# A nanobody against a bacterial cupin domain

A proline, its ring exposed just beyond an aspartate and a leucine, marks the site studied here on a bacterial cupin type-1 domain-containing protein. The binder is a nanobody of 112 residues. All structures and binding outcomes are computed predictions, and none has been tested by experiment.

Target sequence: MSVPTRHESEVEALDLPGRRLQWLVNNGGIAAAHCSVCRILVAPGDKVSPAHSHPNGEEVIYIMSGSGRVLVAGEVAPVSAGSVVLFPKGAIHMLHNTSAVEMEVVCFFAPPTGLDNYVTHEGVDFPD

Starting nanobody: EVQLVESGGGLVQAGGSLRLSCVASGISANLNAMAWYRQPPGNERDWVATIFFGGTSYADSVKGRFTVSRDNAKNTLYLQMNSLEPEDTATYYCWDLVHKIWGQGTLVTVSS

Predicted structure:
């Protein structure tokens, strides 16, 4: 039995508004029954757009590098390398890279997610 | 199954404009997550623009000149290309991010 594995350099990135995204587990990545995993890169000043929610499950993000802030269910908190954030099931959320360097984030979903589990919320943005 | 058919390519002088269309068909077809790519002669496909649930993003080389849009009633994705330059010469493809399906492409030639 071989170990299911793939290096991120082998994964084609999707160029989405406010981030580049690579599906590492499911959605073309390694097949798994109970979760999805993606890696995103957020350029300086960019927001993961539009504000959205995942009605069928929860998302956990881990900040690998960079710093910024998150909006979760109307509340804002700072994040930096090493931060973990829970986006509860159905919570409207947004991530903003407020720094001068690229932000790298790994996002975990349970149960598995796809674009059928993606609801946008027009007009929602960070309060400034 | 989903099919994508591009059209609207042709020969245009530098500084000119073209509007490309990509018609999506099939029961599960939708335009929520779509992109335009282009393949210059003898080169790899390059990303041009994405439309993603109402948001858009553009490659640096086309920002301010190209606009992606959609008409859901016609299941058609558009790429409006203005201020065309010879380096925009390429075969243009639409890409469905959900179904991972390419169209057949439409050739754009920009002459100096």
């Amino acid at each position: 039995m071989s170990v299911p594995t793939r290096h991120e350099s082998e994964v084609e990135a999707l160029d989405l508004p406010g981030r580049r995204l690579q599906w590492l587990v499911n959605n073309g990545g390694i097949a798994a029954a109970h979760c999805s995993v993606c890696r995103i890169l957020v350029a300086p000043g960019d927001k993961v757009s539009p504000a959205h929610s995942h009605p069928n499950g929860e998302e956990v993000i881990y900040i690998m590098s960079g710093s910024g802030r998150v909006l979760v269910a109307g509340e804002v908190a700072p994040v930096s390398a090493g931060s973990v954030v829970l986006f509860p099931k159905g919570a409207i959320h947004m991530l903003h890279n407020t720094s001068a360097v690229e932000m790298e984030v790994v996002c975990f979903f349970a149960p598995p997610t796809g674009l059928d589990n993606y609801v946008t919320h027009e007009g929602v943005d960070f309060p400034d | 199954e989903v099919q994508l058919v591009e059209s609207g390519g042709g020969l245009v002088q530098a500084g000119g404009s073209l509007r490309l269309s990509c018609v999506a068909s099939g029961i599960s077809a939708n335009l929520n997550a779509m992109a335009w790519y282009r393949q210059p002669p003898g080169n790899e496909r390059d990303w041009v623009a994405t439309i993603f649930f109402g948001g858009t993003s553009y490659a640096d080389s086309v920002k301010g000149r190209f606009t992606v849009s959609r008409d859901n009633a016609k299941n058609t994705l558009y790429l409006q290309m203005n201020s065309l330059e010879p380096e925009d010469t390429a075969t243009y493809y639409c890409w469905d991010l959900v179904h991972k399906i390419w169209g057949q492409g439409t050739l754009v030639t920009v002459s100096s």

Numbering runs sequentially along each chain, without an antibody numbering scheme. The target's Pro17 lies in a loop following the strand residues Leu14, Asp15 and Leu16, and other loops supply Asn27, Pro50, Leu115, Tyr118 and Thr120. The nanobody approaches with its binding loops CDR2 and CDR3, while its framework Trp47 rests on the target's Asp15. Each variant is compared with the working design, the best so far.

## Variant 1

CDR2 receives serine in place of Thr50, tryptophan in place of Phe53 and aspartate in place of Gly55. Thr50 hydrogen-bonds to the target's Asp15 backbone, Phe53 lies against its Leu115, Tyr118 and Thr120, and Gly55 grazes its Pro17. This variant is a weaker predicted binder and is set aside. It has no reliable docked position, so the responsible change is unclear.

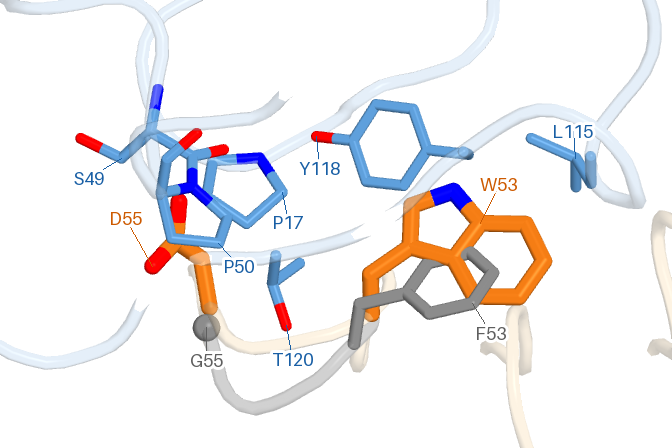
Trp53 and Asp55 overlaid on the earlier pose near the target's Pro17 and Tyr118, with old side chains gray, new ones orange and target residues blue. Each close-up shows one of several predicted models, with close polar atoms joined by dashes; only those that persist from model to model count as bonds in the text.

## Variant 2

CDR2 takes lysine in place of Ser57, which only brushes target residues Asp15 to Pro17. CDR3 takes isoleucine in place of Val98 and arginine in place of Lys100, which respectively touch the target's Leu115 and hydrogen-bond to its Asn27 backbone. The modeled complex is greatly stabilized, and this becomes the working design.

Lys57 lies along the target's Asp15 to Pro17, forming a salt bridge with Asp15 and hydrogen bonds to the Leu16 and Arg19 backbone. Ile98 additionally reaches the target's Asp116, Arg100 rests against its Asn27, and the binder's Leu97 gains contact with its Leu14. Lysine's reach and charge offer a plausible explanation, although all three changes may contribute.

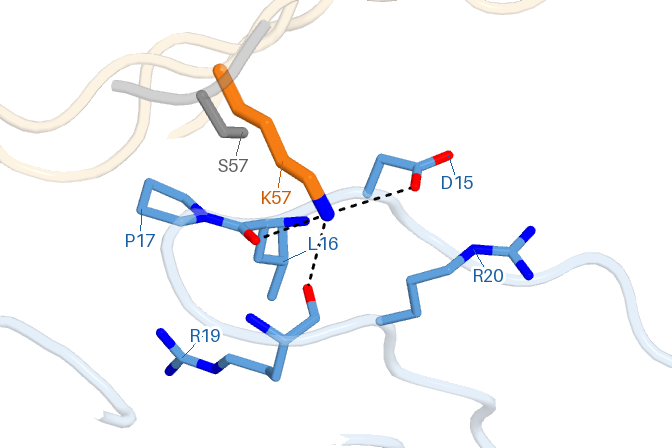
Lysine in place of Ser57, beside the target's Asp15, Leu16 and Arg19.

## Variant 3

The binder has serine in place of Lys57, valine in place of Ile98 and glutamate in place of Arg100. The old residues contact the target around Asp15, Leu115 and Asn27, respectively. The variant performs far worse in prediction and is dropped. No dependable pose emerges. Since it differs from the starting nanobody only at position 100, a negative charge there may add to the cost of losing the salt bridge.

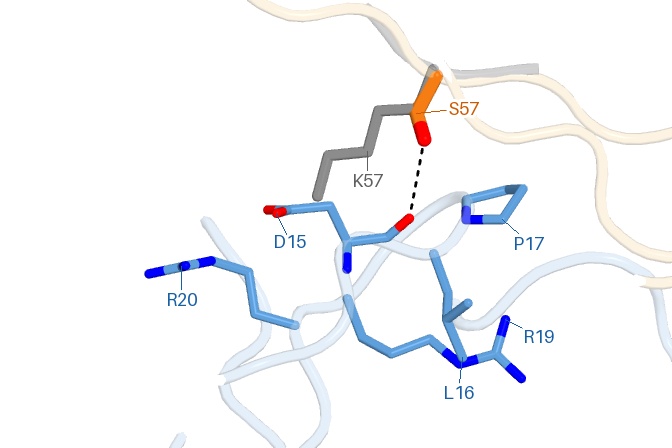
Serine in place of Lys57, near the target's Asp15 and Arg19.

## Variant 4

CDR2 carries serine in place of Thr56, which skims the target's Pro17. The variant is predicted to associate about as readily as the working design, which is retained. Serine makes the same glancing contact, suggesting that threonine's methyl group contributes little.

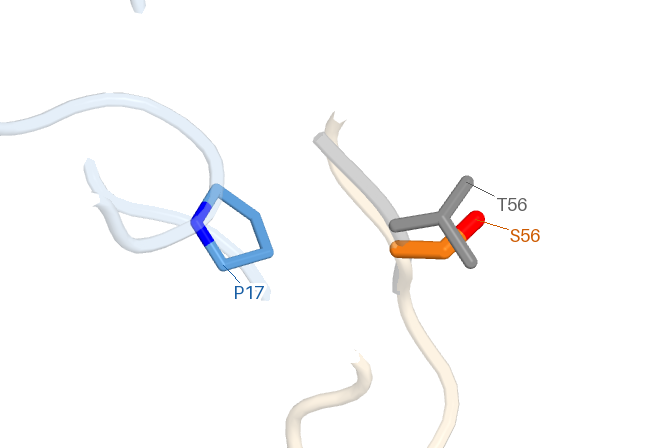
Serine in place of Thr56, beside the target's Pro17.

## Variant 5

The changes are leucine in place of Phe52, histidine in place of Phe53 and isoleucine in place of Leu97. Phe52 covers the target's Leu16, Pro17, Leu115 and Tyr118; Phe53 meets its Tyr118 and Thr120; Leu97 touches its Leu14 and Leu115. The combination appears highly detrimental to predicted binding and is discarded. None of the new residues holds a consistent target contact, perhaps because so much nonpolar surface is reshaped at once.

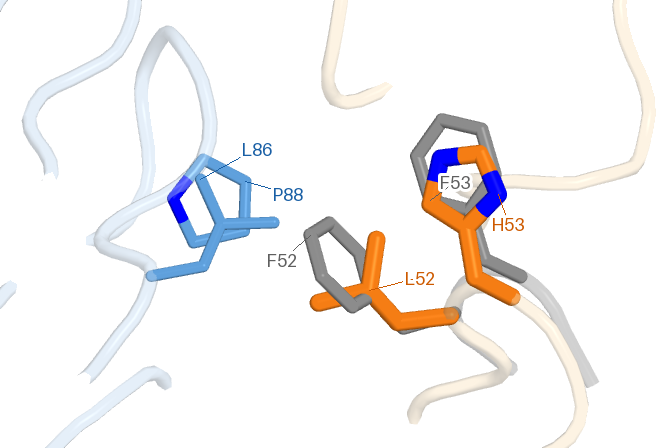
Leu52 and His53, with the old binder overlaid on the new pose and the target's Leu86 and Pro88 drawn.

## Variant 6

The binder takes serine in place of Phe52 and glutamate in place of Leu97, altering residues that cover the target's Leu14, Leu16 and Leu115. It is a much weaker predicted binder and is not kept. Its placement is uncertain, and polar side chains probably suit this oily patch poorly.

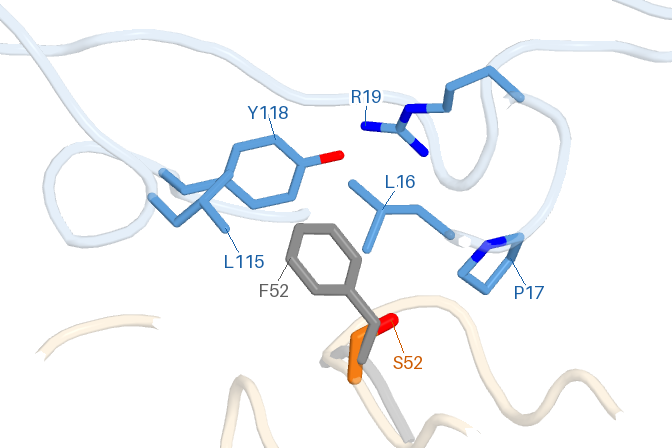
Serine in place of Phe52, overlaid on the earlier pose near the target's Leu16 and Leu115.

## Variant 7

This variant has leucine in place of Thr50, isoleucine in place of Phe52 and glutamine in place of Arg100. The old residues meet the target's Asp15 backbone, Leu16 patch and Asn27, respectively. The modeled complex is strongly destabilized, and the working design stands. No trustworthy pose is found. Leucine cannot supply threonine's side-chain hydrogen bond, which may be part of the reason.

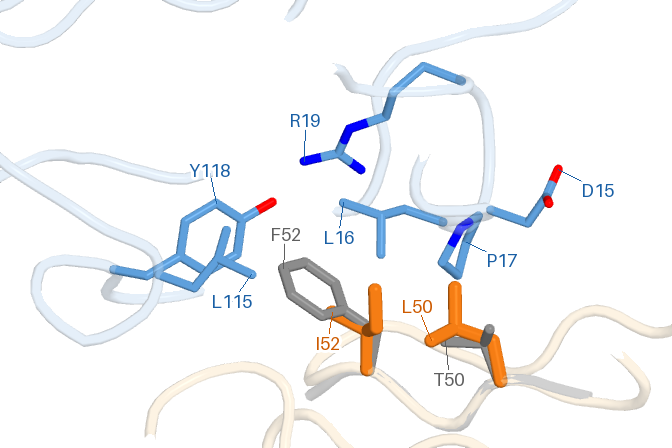
Leu50 and Ile52 overlaid on the earlier pose near the target's Asp15 to Pro17.

## Variant 8

CDR2 receives leucine in place of Thr56, at the edge of the target's Pro17, and histidine in place of Lys57, the partner of its Asp15. The variant performs far worse in prediction and is rejected. It lacks a credible pose. Histidine, shorter and mostly uncharged, is unlikely to reproduce lysine's bonds, though the leucine may also matter.

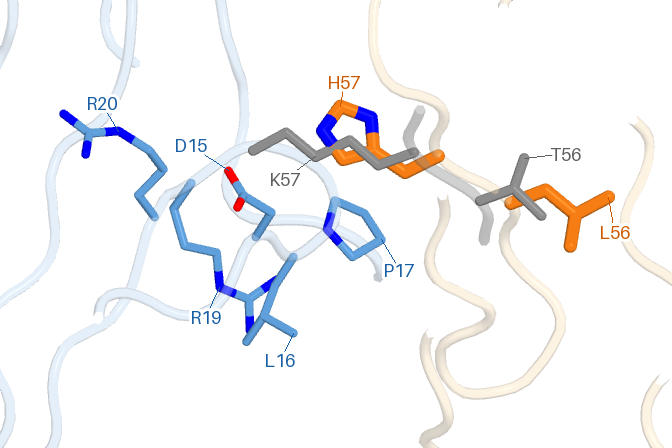
Leu56 and His57 near the target's Asp15, Pro17 and Arg19.

## Variant 9

The only change is asparagine in place of the binder's Thr50, which hydrogen-bonds to the target's Asp15 backbone. The variant is predicted to associate far less readily and is dropped. No settled pose remains. Asparagine can also form hydrogen bonds, so the position seems to need threonine's particular size and geometry.

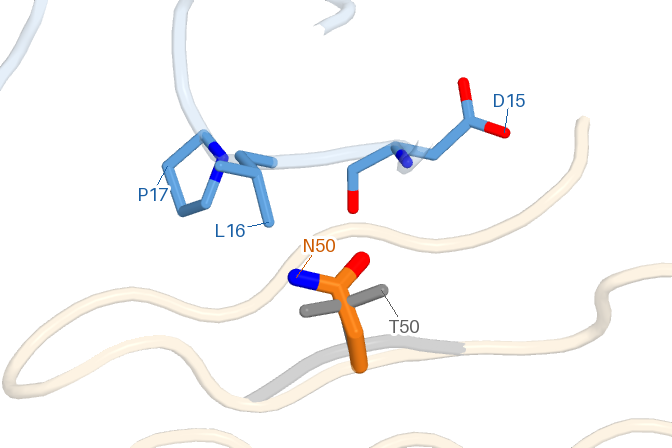
Asparagine in place of Thr50, overlaid on the earlier pose beside the target's Asp15.

## Variant 10

CDR2 has tryptophan in place of Thr50, leucine in place of Phe52 and aspartate in place of Thr56, all residues that border the target's Asp15 to Pro17. The set appears very harmful to predicted binding and is not adopted. The model cannot place the binder confidently. A bulky ring at position 50 is a likely culprit, given that position's sensitivity to asparagine.

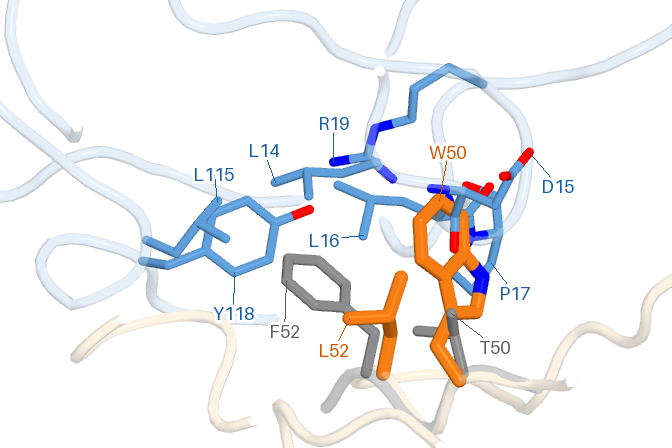
Trp50 and Leu52 overlaid on the earlier pose near the target's Asp15 and Leu16.

## Variant 11

The binder carries tryptophan in place of Phe53, methionine in place of Ile98 and glutamine in place of Arg100. The old residues touch the target's Tyr118 and Thr120, Leu115 and Asp116, and Asn27, respectively. It is a weaker predicted binder and is set aside.

Trp53 preserves the ring's contacts, and Gln100 hydrogen-bonds to the target's Asn27 backbone. However, Met98 misses the target's Asp116 and the binder's Leu97 leaves its Leu115, so looser CDR3 packing may explain the decline.

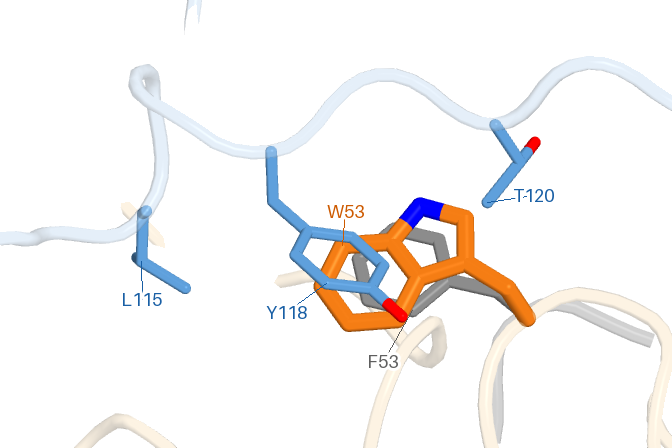
Tryptophan in place of Phe53, near the target's Tyr118 and Thr120.

## Variant 12

CDR3 takes serine in place of Leu97 and alanine in place of Ile98, which together cover the target's Leu14, Leu115 and Asp116. The modeled complex is severely destabilized, and the changes are discarded. No reliable pose results, probably because these short side chains leave the target's leucines uncovered.

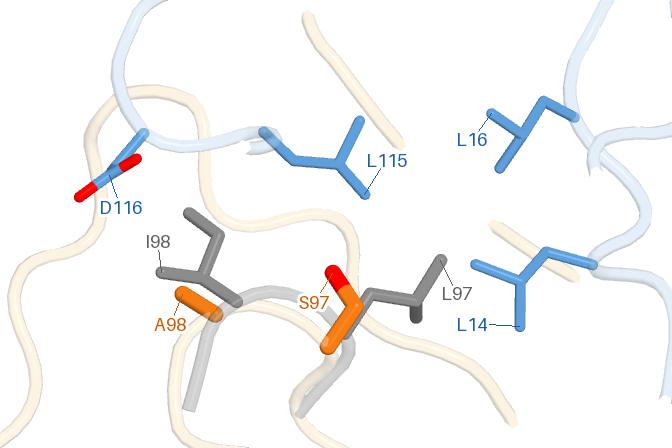
Ser97 and Ala98 overlaid on the earlier pose near the target's Leu14 and Leu115.

## Variant 13

CDR2 has alanine in place of Gly55, which scarcely reaches the target's Pro17. The variant performs better in prediction and becomes the working design. Ala55 now sits against the proline ring. Its methyl group probably fills a small gap and may also stiffen the loop.

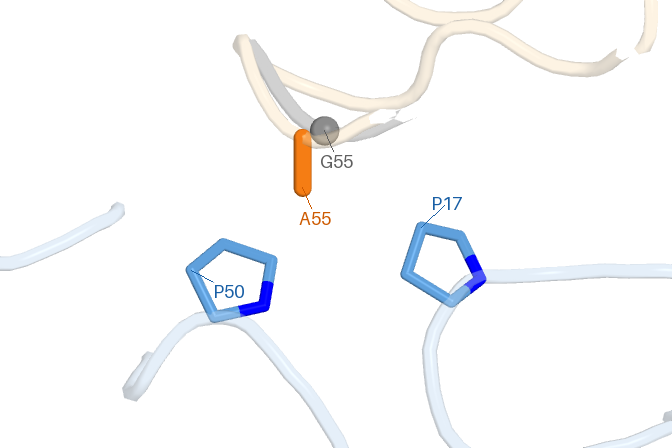
Alanine in place of Gly55, beside the target's Pro17 and Pro50.

## Variant 14

The binder has serine in place of Lys57, the partner of the target's Asp15, and arginine in place of His99, a CDR3 residue without lasting target contact. The variant is predicted to associate much less readily and is not kept. Ser57 touches only the target's Pro17, and Arg99 finds no stable partner. The lost salt bridge and backbone hydrogen bonds are the likeliest cause.

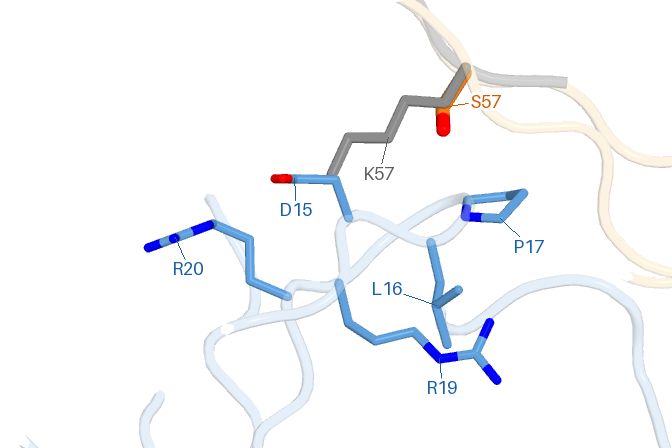
Serine in place of Lys57, near the target's Asp15, Pro17 and Arg19.

## Variant 15

CDR2 receives leucine in place of Phe52 and tyrosine in place of Phe53. Phe52 now spans the target's Leu16, Pro17, Pro50, Leu115 and Tyr118, while Phe53 meets its Tyr118 and Thr120. The pair appears beneficial to predicted binding and is carried forward.

Leu52 keeps the target's Leu16, Pro17 and Pro50 but releases Leu115 and Tyr118. Tyr53 retains its packing and adds a hydrogen bond to the target's Leu115 backbone, and Ala33 in the binder's CDR1 gains contact with that leucine. The smaller Leu52 may make room for the new hydroxyl. Its presence in variants 5 and 10 suggests that its effect depends on the accompanying changes.

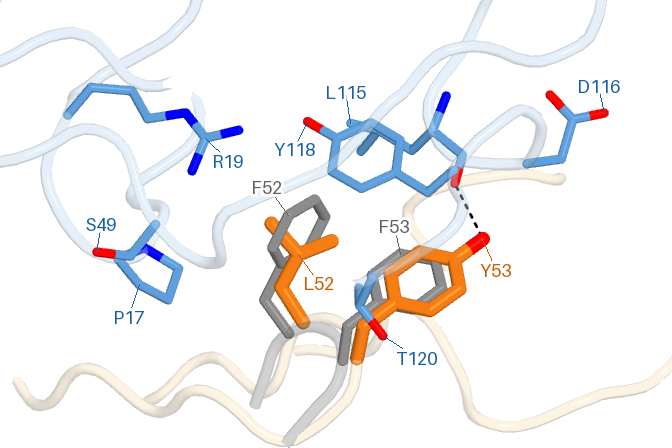
Leu52 and Tyr53 near the target's Pro17, Leu115 and Tyr118.

## Variant 16

CDR3 takes phenylalanine in place of Leu97, which touches the target's Leu14, and tyrosine in place of Arg100, which lies against its Asn27 and Gly28. This is a weaker predicted binder, so the working design stands.

Phe97 extends to the target's Leu16 and Leu115, and Tyr100 hydrogen-bonds to its Asn27 backbone. Yet Tyr100 misses the target's Gly28, and the binder's Ala33 loses Leu115. The rings may disturb the fit, but the contacts alone do not explain the result.

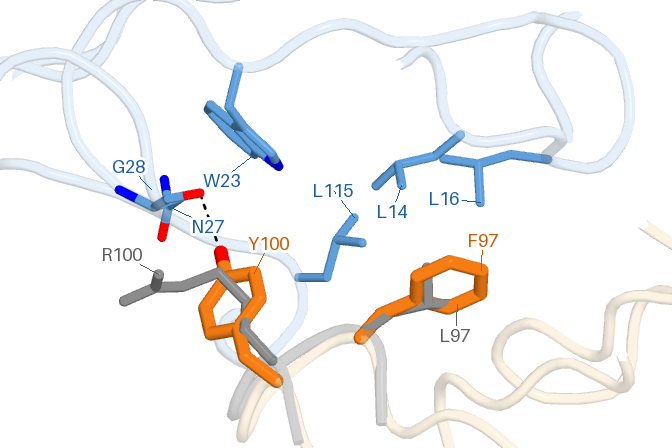
Phe97 and Tyr100 near the target's Leu14, Asn27 and Leu115.

## Variant 17

CDR2 has phenylalanine in place of Leu52, phenylalanine in place of Tyr53 and serine in place of Lys57. The old residues respectively pack around the target's Pro17, bond to its Leu115 backbone and pair with its Asp15. The modeled complex is greatly destabilized, and the variant is dropped.

Phe52 regains the target's Leu115 and Tyr118, but the bonds from binder positions 53 and 57 vanish, as do the Ala33 contact and Arg100's contact with the target's Gly28. Both phenylalanines were tolerated in variant 13, so losing lysine probably accounts for much of the decline.

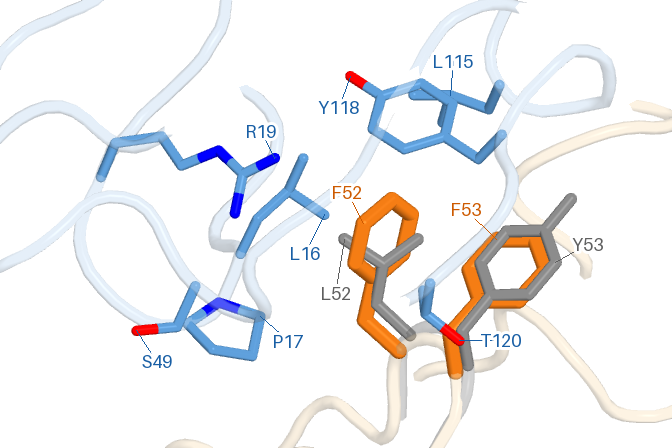
Phe52 and Phe53 near the target's Pro17, Leu115 and Tyr118.

## The resulting design

Variant 15 is the best overall, with a confidently modeled interface and far better predicted binding than the start. It carries Leu52, Tyr53, Ala55, Lys57, Ile98 and Arg100.

Final nanobody: EVQLVESGGGLVQAGGSLRLSCVASGISANLNAMAWYRQPPGNERDWVATILYGATKYADSVKGRFTVSRDNAKNTLYLQMNSLEPEDTATYYCWDLIHRIWGQGTLVTVSS

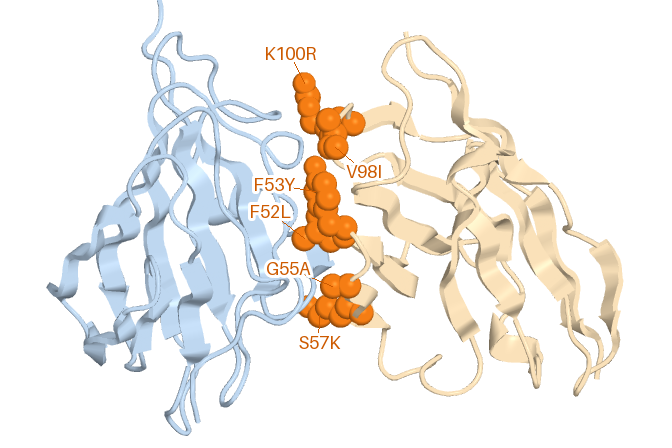
The whole final complex, with the target pale blue, the binder pale orange and side chains that differ from the start as orange spheres.

## What this target wants

The predictions favor a CDR2 that grips the target's Asp15 to Arg19, with threonine at binder position 50 bonding to the backbone and lysine at 57 supplying both a salt bridge and backbone hydrogen bonds. Around these, they favor alanine at 55 against the target's prolines, and leucine at 52 paired with tyrosine at 53, whose ring meets the target's Tyr118 while it bonds to the Leu115 backbone. In CDR3, they favor branched nonpolar residues, Leu97 and Ile98, over the target's leucines, and Arg100 beside its Asn27.

They disfavor replacing the binder's Thr50 or Lys57. Small or polar residues at 52 and 97, alanine at 98 and glutamate at 100 also look unfavorable, although these were tested only in combination.